# Fitting a helical minibinder to a dodder protease domain

The target is a protein from the dodder Cuscuta campestris that contains a ubiquitin-like protease family domain, and the sequence here may cover just one domain.

Target sequence: MVGTLACGNIGQRSRKLADRFKGACDGQHFLIPFNDVNHWALTVVKPNEEVVYYMDPLKRSIDSQEWTEVVDNAIVLYKSTMNTPMLKKKVSWENMAGIPMQKGSVDCGLFVMRYMKEICQDKEVQFASKWARRGNLEYTEDDINQTKVEFAKYFMSHNAI

The starting design, a 63-residue minibinder: MIDDAEYRYFAFSTFVEMVESSDVTEEFKELARRMLEVMKKQAVDEDERRLLERAERKIRRWQ

Backbone model:
Amino acid sequence: MVGTLACGNIGQRSRKLADRFKGACDGQHFLIPFNDVNHWALTVVKPNEEVVYYMDPLKRSIDSQEWTEVVDNAIVLYKSTMNTPMLKKKVSWENMAGIPMQKGSVDCGLFVMRYMKEICQDKEVQFASKWARRGNLEYTEDDINQTKVEFAKYFMSHNAI
Amino acid sequence: MIDDAEYRYFAFSTFVEMVESSDVTEEFKELARRMLEVMKKQAVDEDERRLLERAERKIRRWQ
């Protein structure tokens, strides 16, 4: 739902997102691409822990009050529907350390997609500490090309023509 | 996943990035033509259609 053109007001977006969190296990994370003025970043939400990791290929911090409000409200609403009080006064937002950085300004979606692939392939619940230890190793040209082909194959297999 | 509006726009936007990159492999080119036709059927608003027109113009120049 969130981060693109067809979304409703903040409340509507928050409710849609909260619905996705229903049934979340402890430590479960949700991967939400966010478009901030023609730039893609990845929002990784752990609703039970009330933590959000932000993965911007340009390594900028989140500066959208609207998106922050949508996500924060979604977590509050989720907790409310589960009759679970909030653990903290506010949701924590953290920049994910150690992520590979894009060099230009035109391939941010590719980087977000690659982040999502690696997070999904890694069954480690504590993925944040693993990313922090990467030491800002860059993706190779082969990594980026592999991501393109894997996306294409995934897309075609799930949209059978 | 692809049917969700936010993920659809992300997928289309990222597809355009892939098509416009300088090192497009022949394997990807073949897949991209098919992907474009499927995406055109899925598109629901003008912004999505504009993205696909942009990709289509680039793909035509591959021939």

The site is mostly helical. The binder's first helix lies across the target's P33, W40 and the stretch from V106 to M116. Its second helix follows a target helix bearing K148, F151, A152, F155 and M156. All structures and binding effects described here are computed, so none should be taken as a laboratory result.

Each variant adds mutations to the running best, initially the starting design, and is compared with it. Mutations always refer to the binder.

## The N-terminal end

The first variant combines D4E and Y7I. D4 forms a salt bridge with the target's R20, while Y7 rests on target P33 and hydrogen bonds to the backbone of target L31. The pair is predicted to weaken binding. Neither new residue keeps a consistent contact. Isoleucine has no hydroxyl, and the longer glutamate may misplace its charge, but the two effects cannot be separated.

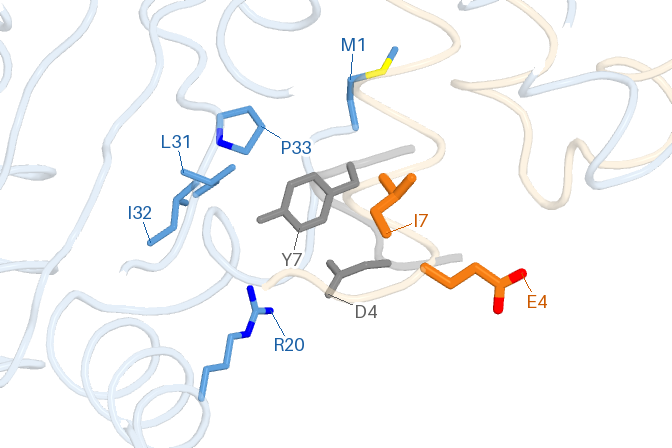
Y7I and D4E near target R20, L31 and P33, with old side chains in gray, new ones in orange and target residues in blue. Here and below, any dashes link polar atoms that lie close in one sampled model; the text counts only contacts that most of the models share.

M1I replaces the binder's first residue, which has no lasting contact with the target. This variant ranks lower. Isoleucine makes no stable contact either, and although binder E17 slips off target V106, the contacts offer no clear explanation.

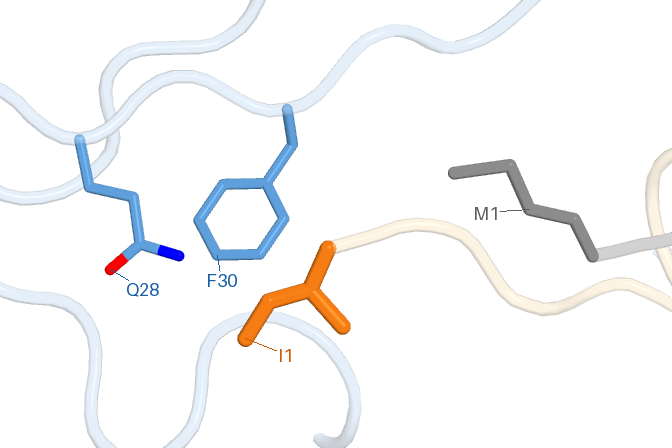
M1I with target Q28 and F30, the old binder superimposed on the new pose.

E6D shortens a side chain that touches target T4 and pairs with target R20. Predicted affinity is about the same. Aspartate gives up the salt bridge but settles against the target's G3 to L5, hydrogen bonding to T4 and L5. One polar arrangement seems to substitute for another, and E6 stays.

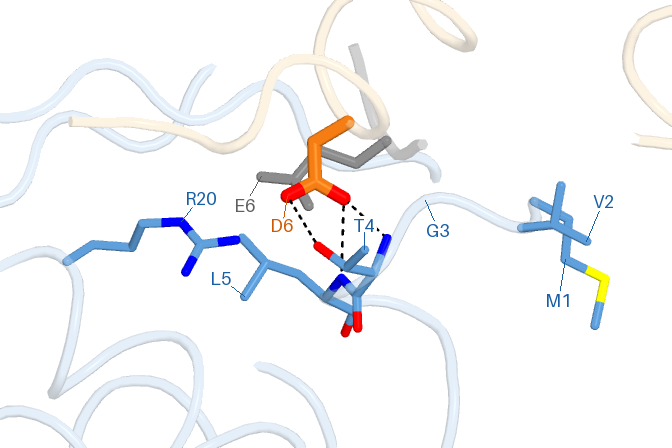
E6D beside target G3, T4, L5 and R20.

The next variant pairs I2V, at a residue touching target F155, with E6N, which neutralizes the partner of target R20. The ranking hardly moves. Valine loses the contact, and asparagine bonds to the backbone of target P33. The salt bridge again looks dispensable, and neither mutation is kept.

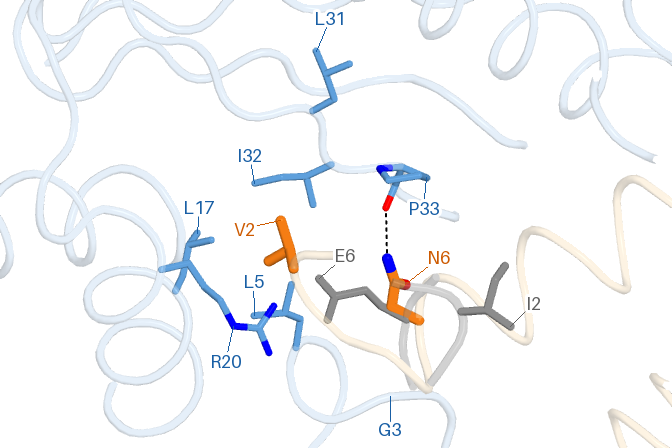
E6N and I2V with target residues including L5, R20 and P33.

## The first helix and its neighbors

E17G removes a side chain that lies against target V106, D107 and G109 and hydrogen bonds to the backbone of target G109 and L110. It is predicted to strengthen binding and becomes the running best. Glycine only grazes V106, while binder T25 now reaches target N145 and binder E6 bonds to the backbone of target L5. Glutamate may have been costly despite its bonds, since it held a bulky, negative group beside the target's negative D107.

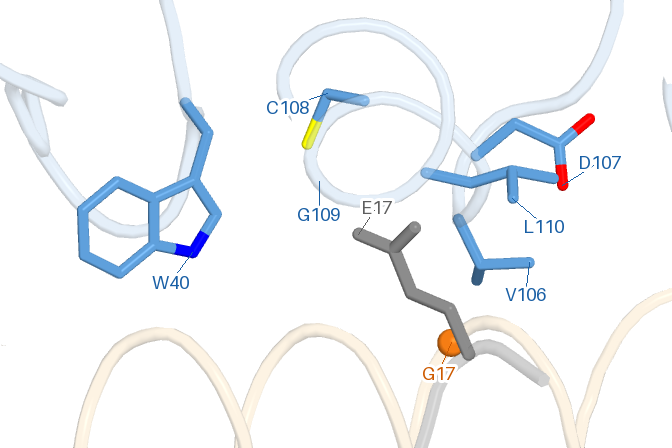
E17G beside target V106, D107, G109 and L110.

F10S, G17W and M35W arrive together. F10 sits among target P33, W40, V112, M113 and M116, G17 is near target V106, and M35 meets target F151, A152, F155 and M156. The result is a large predicted loss. The binder cannot be placed reliably, so its new contacts are unknown. Emptying a hydrophobic pocket and forcing in two tryptophans are both plausible causes.

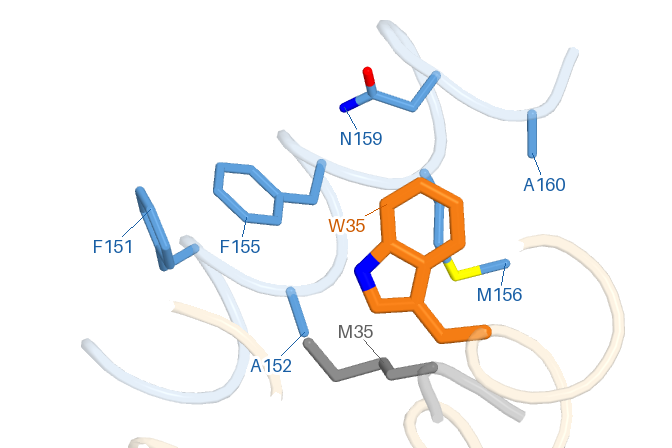
M35W with target F151, A152, F155 and M156.

Y7L changes a tyrosine that, in the running best, only brushes target F155. Predicted binding is essentially unchanged, and the mutation is not adopted. Leucine finds no regular partner, suggesting that position 7 contributes little in this pose.

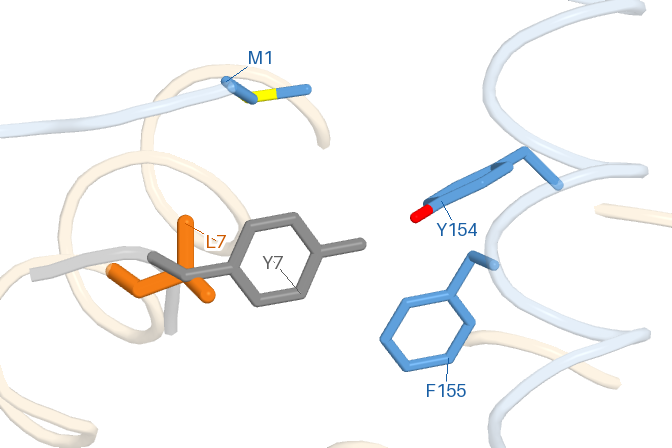
Y7L with target M1, Y154 and F155.

Next come T14L, E27Q and D47E. T14 touches target G109 and M113, and E27 touches target V149 and forms a salt bridge with target K153. D47, in the third helix, bonds to the backbone of target M1. Predicted affinity is lower. Leucine adds contacts with target L110 and F151, but Q27 loses the salt bridge and E47 merely touches M1. Binder S13 and S21 also lose their hydrogen bonds to target W40 and K148. The extra hydrophobic contact may not repay these polar losses.

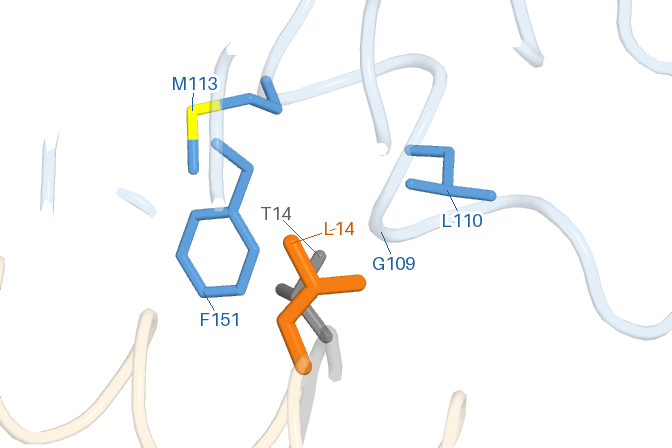
T14L among target G109, L110, M113 and F151.

## The second helix

One variant carries L31Y, V38K and E48T. Binder L31 lies against target V149 and A152, V38 meets target F155, M156 and N159, and E48 has no regular partner. It ranks about level with the running best and is set aside. Y31 touches target A152 and K153, K38 bonds to the target backbone at F155, M156 and H158, and T48 remains unengaged. Lysine suits the exposed carbonyls at a helix end, but the loss of binder E27's salt bridge and binder S21's hydrogen bond may offset that.

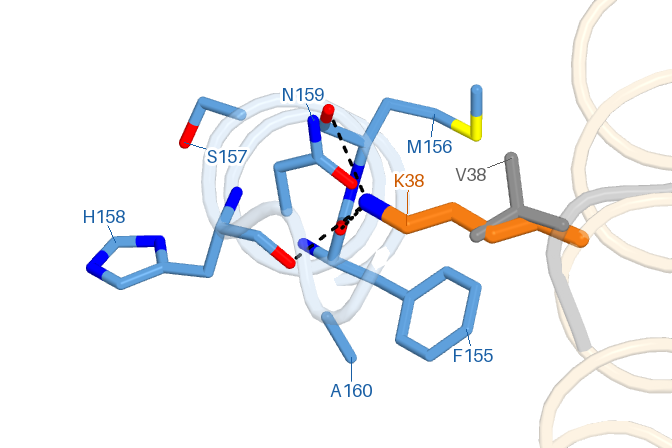
V38K beside the target stretch from F155 to A160.

F28W enlarges a ring that leans on target K148. There is no appreciable predicted gain or loss, so F28 stays. Tryptophan leans on the same lysine, whose hydrocarbon stem can probably support either ring.

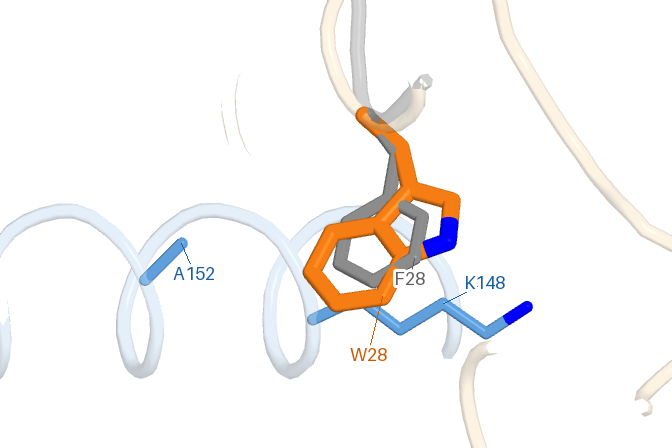
F28W with target K148 and A152.

Y7I returns alongside L31W, replacing the tyrosine near target F155 and the leucine on target V149 and A152. The combination is predicted to impair binding severely, and no trustworthy pose emerges. Tryptophan may be too broad for this space between helices, although tyrosine was accommodated. Y7I also appeared in an earlier lower-ranking variant, so it could share the blame.

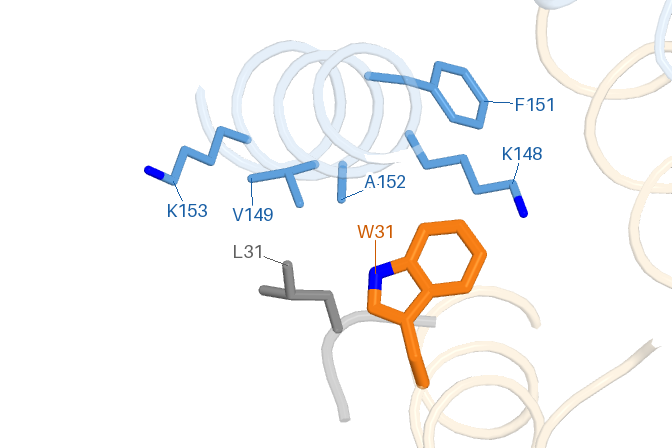
L31W with target K148, V149, A152 and K153.

## Around W40 and F155

F10Y adds a hydroxyl to the ring nestled among target P33, W40, V112, M113 and M116. Predicted affinity holds steady, and F10 is retained. Tyrosine keeps all those neighbors and bonds to the backbone of target G109 and M113. The new bonds may only just pay for taking the hydroxyl out of water.

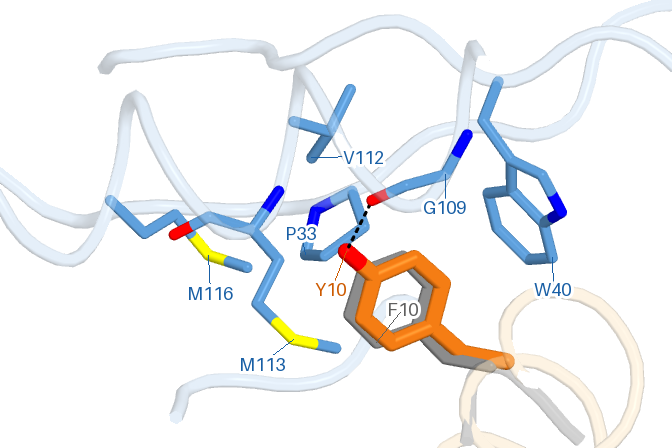
F10Y among target P33, W40, G109, V112, M113 and M116.

D3Y replaces an aspartate that hydrogen bonds to target T4. This variant ranks much like the running best and is not carried forward. Tyrosine rests on target F155 instead, and binder Y7 regains its contacts with target L31 and P33, but binder E27 loses its salt bridge. The exchanges appear to cancel.

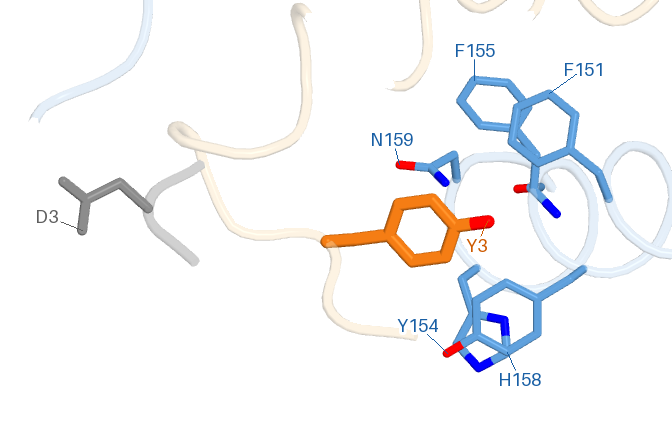
D3Y with target F151, Y154 and F155, the old binder superimposed on the new pose.

Y7Q, R34K and Q42M are made together. Y7 skims target F155, R34 lies on target M156, and Q42 touches F155 and hydrogen bonds to target N159. Predicted affinity is higher, and all three join the running best. Q7 has no persistent contact, K34 stays on M156, and M42 lies against F155 and N159. Binder T25 also gains a hydrogen bond to target N145. Methionine plausibly suits the aromatic F155 better than glutamine does, though no variant isolates it.

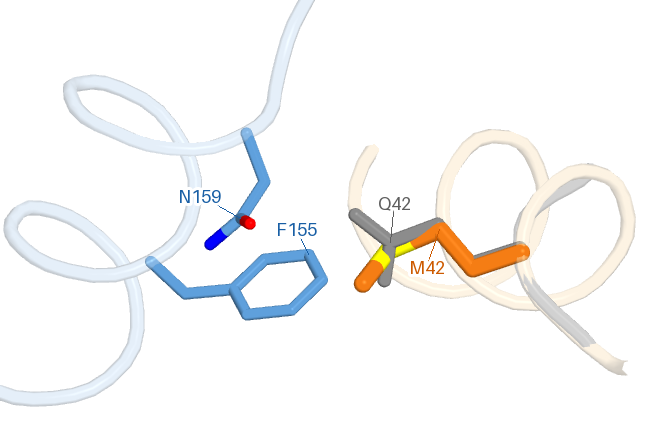
Q42M beside target F155 and N159.

Y9F, F10V and M39L alter two rings that touch target W40 and a methionine on target F155. The variant ranks far lower. F9 keeps W40 and adds target N35, and L39 keeps F155. V10, however, touches only W40, losing target P33, V112 and M113. An underfilled pocket is the likeliest cause, even with the other mutations in play.

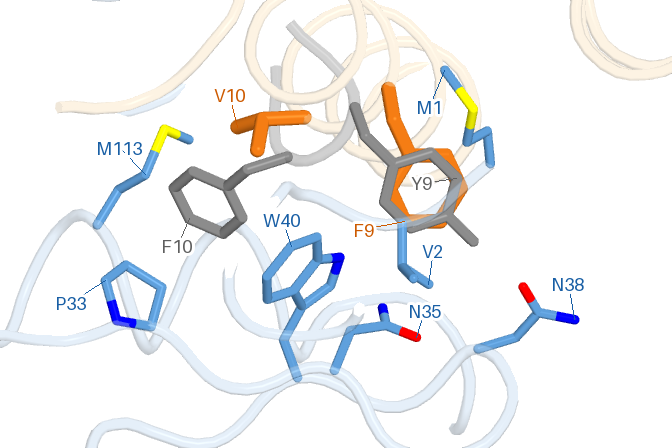
F10V and Y9F with target P33, N35, W40 and M113.

Another variant combines F10L, at that same pocket, with A11M and M18Q. A11 just reaches target F151, and M18 spans target L110, K148 and F151. Together they are predicted to weaken binding greatly. L10 keeps much of the pocket but loses target V112, M11 reaches F151 and target F155, and Q18 retains only F151. Losing the ring and putting a polar amide in a largely hydrophobic spot could both contribute.

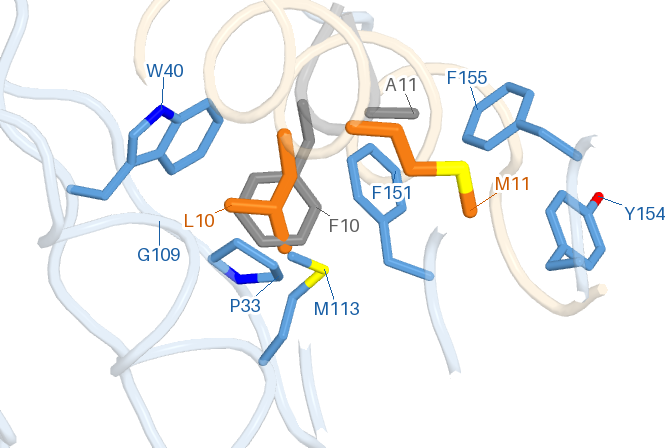
F10L and A11M with target P33, W40, M113, F151 and F155.

## The connecting loop and the helix beyond it

V24N changes a loop residue that grazes target K148, and it comes with M35V, at the methionine facing target F151, A152, F155 and M156. The pair brings a predicted gain, and both enter the running best. N24 hydrogen bonds to K148. V35 gives up F151, but binder F15 and M39 now touch that ring. The new bond may help, or the smaller valine may let the surfaces settle together, and neither can be credited alone.

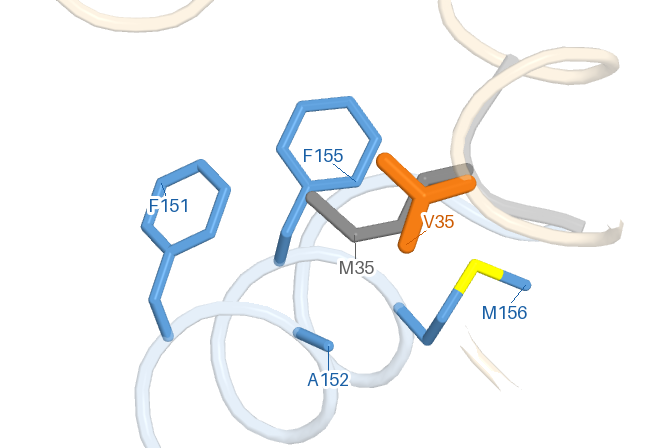
M35V facing target F151, A152, F155 and M156.

D23N neutralizes an aspartate close to the target's similarly charged E141. Predicted binding stays about where it was, so D23 remains. Asparagine lightly touches target E141 and N145. The repulsion was perhaps mild in this loop, or its relief is offset by contacts lost at binder E6 and A11.

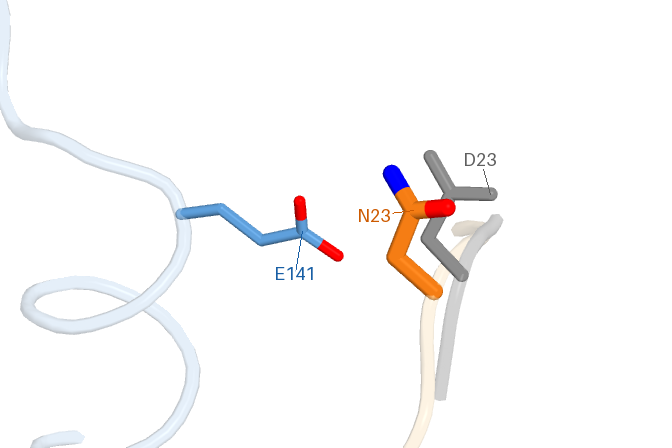
D23N near target E141.

## What the target wants

The best design overall carries Y7Q, E17G, V24N, R34K, M35V and Q42M. It ranks far higher than the starting design, and its interface is predicted with confidence.

Final sequence: MIDDAEQRYFAFSTFVGMVESSDNTEEFKELARKVLEVMKKMAVDEDERRLLERAERKIRRWQ

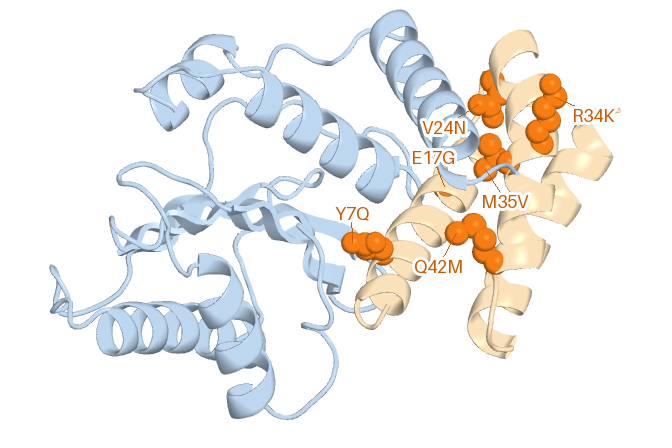
The final complex, with the target in pale blue, the binder in pale orange and side chains that differ from the start as orange spheres.

The predictions favor an aromatic ring at binder position 10, filling the pocket formed by target P33, W40, V112, M113 and M116. Phenylalanine and tyrosine both serve. Every variant with something smaller there ranks far lower, though each carries other mutations too. At position 17, beside target V106 and D107, glycine is favored over glutamate, the only gain traced to a single mutation.

Along the target's K148 to N159, the favored design presents mostly hydrophobic side chains: M18, F28, L31, V35, V38, M39 and M42. Around them are polar partners, with binder S21 and N24 bonding to target K148, T25 to target N145, and E27 pairing with target K153. On the first helix, binder S13 bonds to target W40 and E6 to the target's N-terminal backbone.

The predictions argue against shrinking the ring at position 10 and, less directly because the mutations came in groups, against tryptophan at 17, 31 or 35 and glutamine at 18. Extra contacts alone are a poor guide: new hydrogen bonds at positions 6 and 10 leave predicted affinity about the same, while removing the side chain at 17 raises it.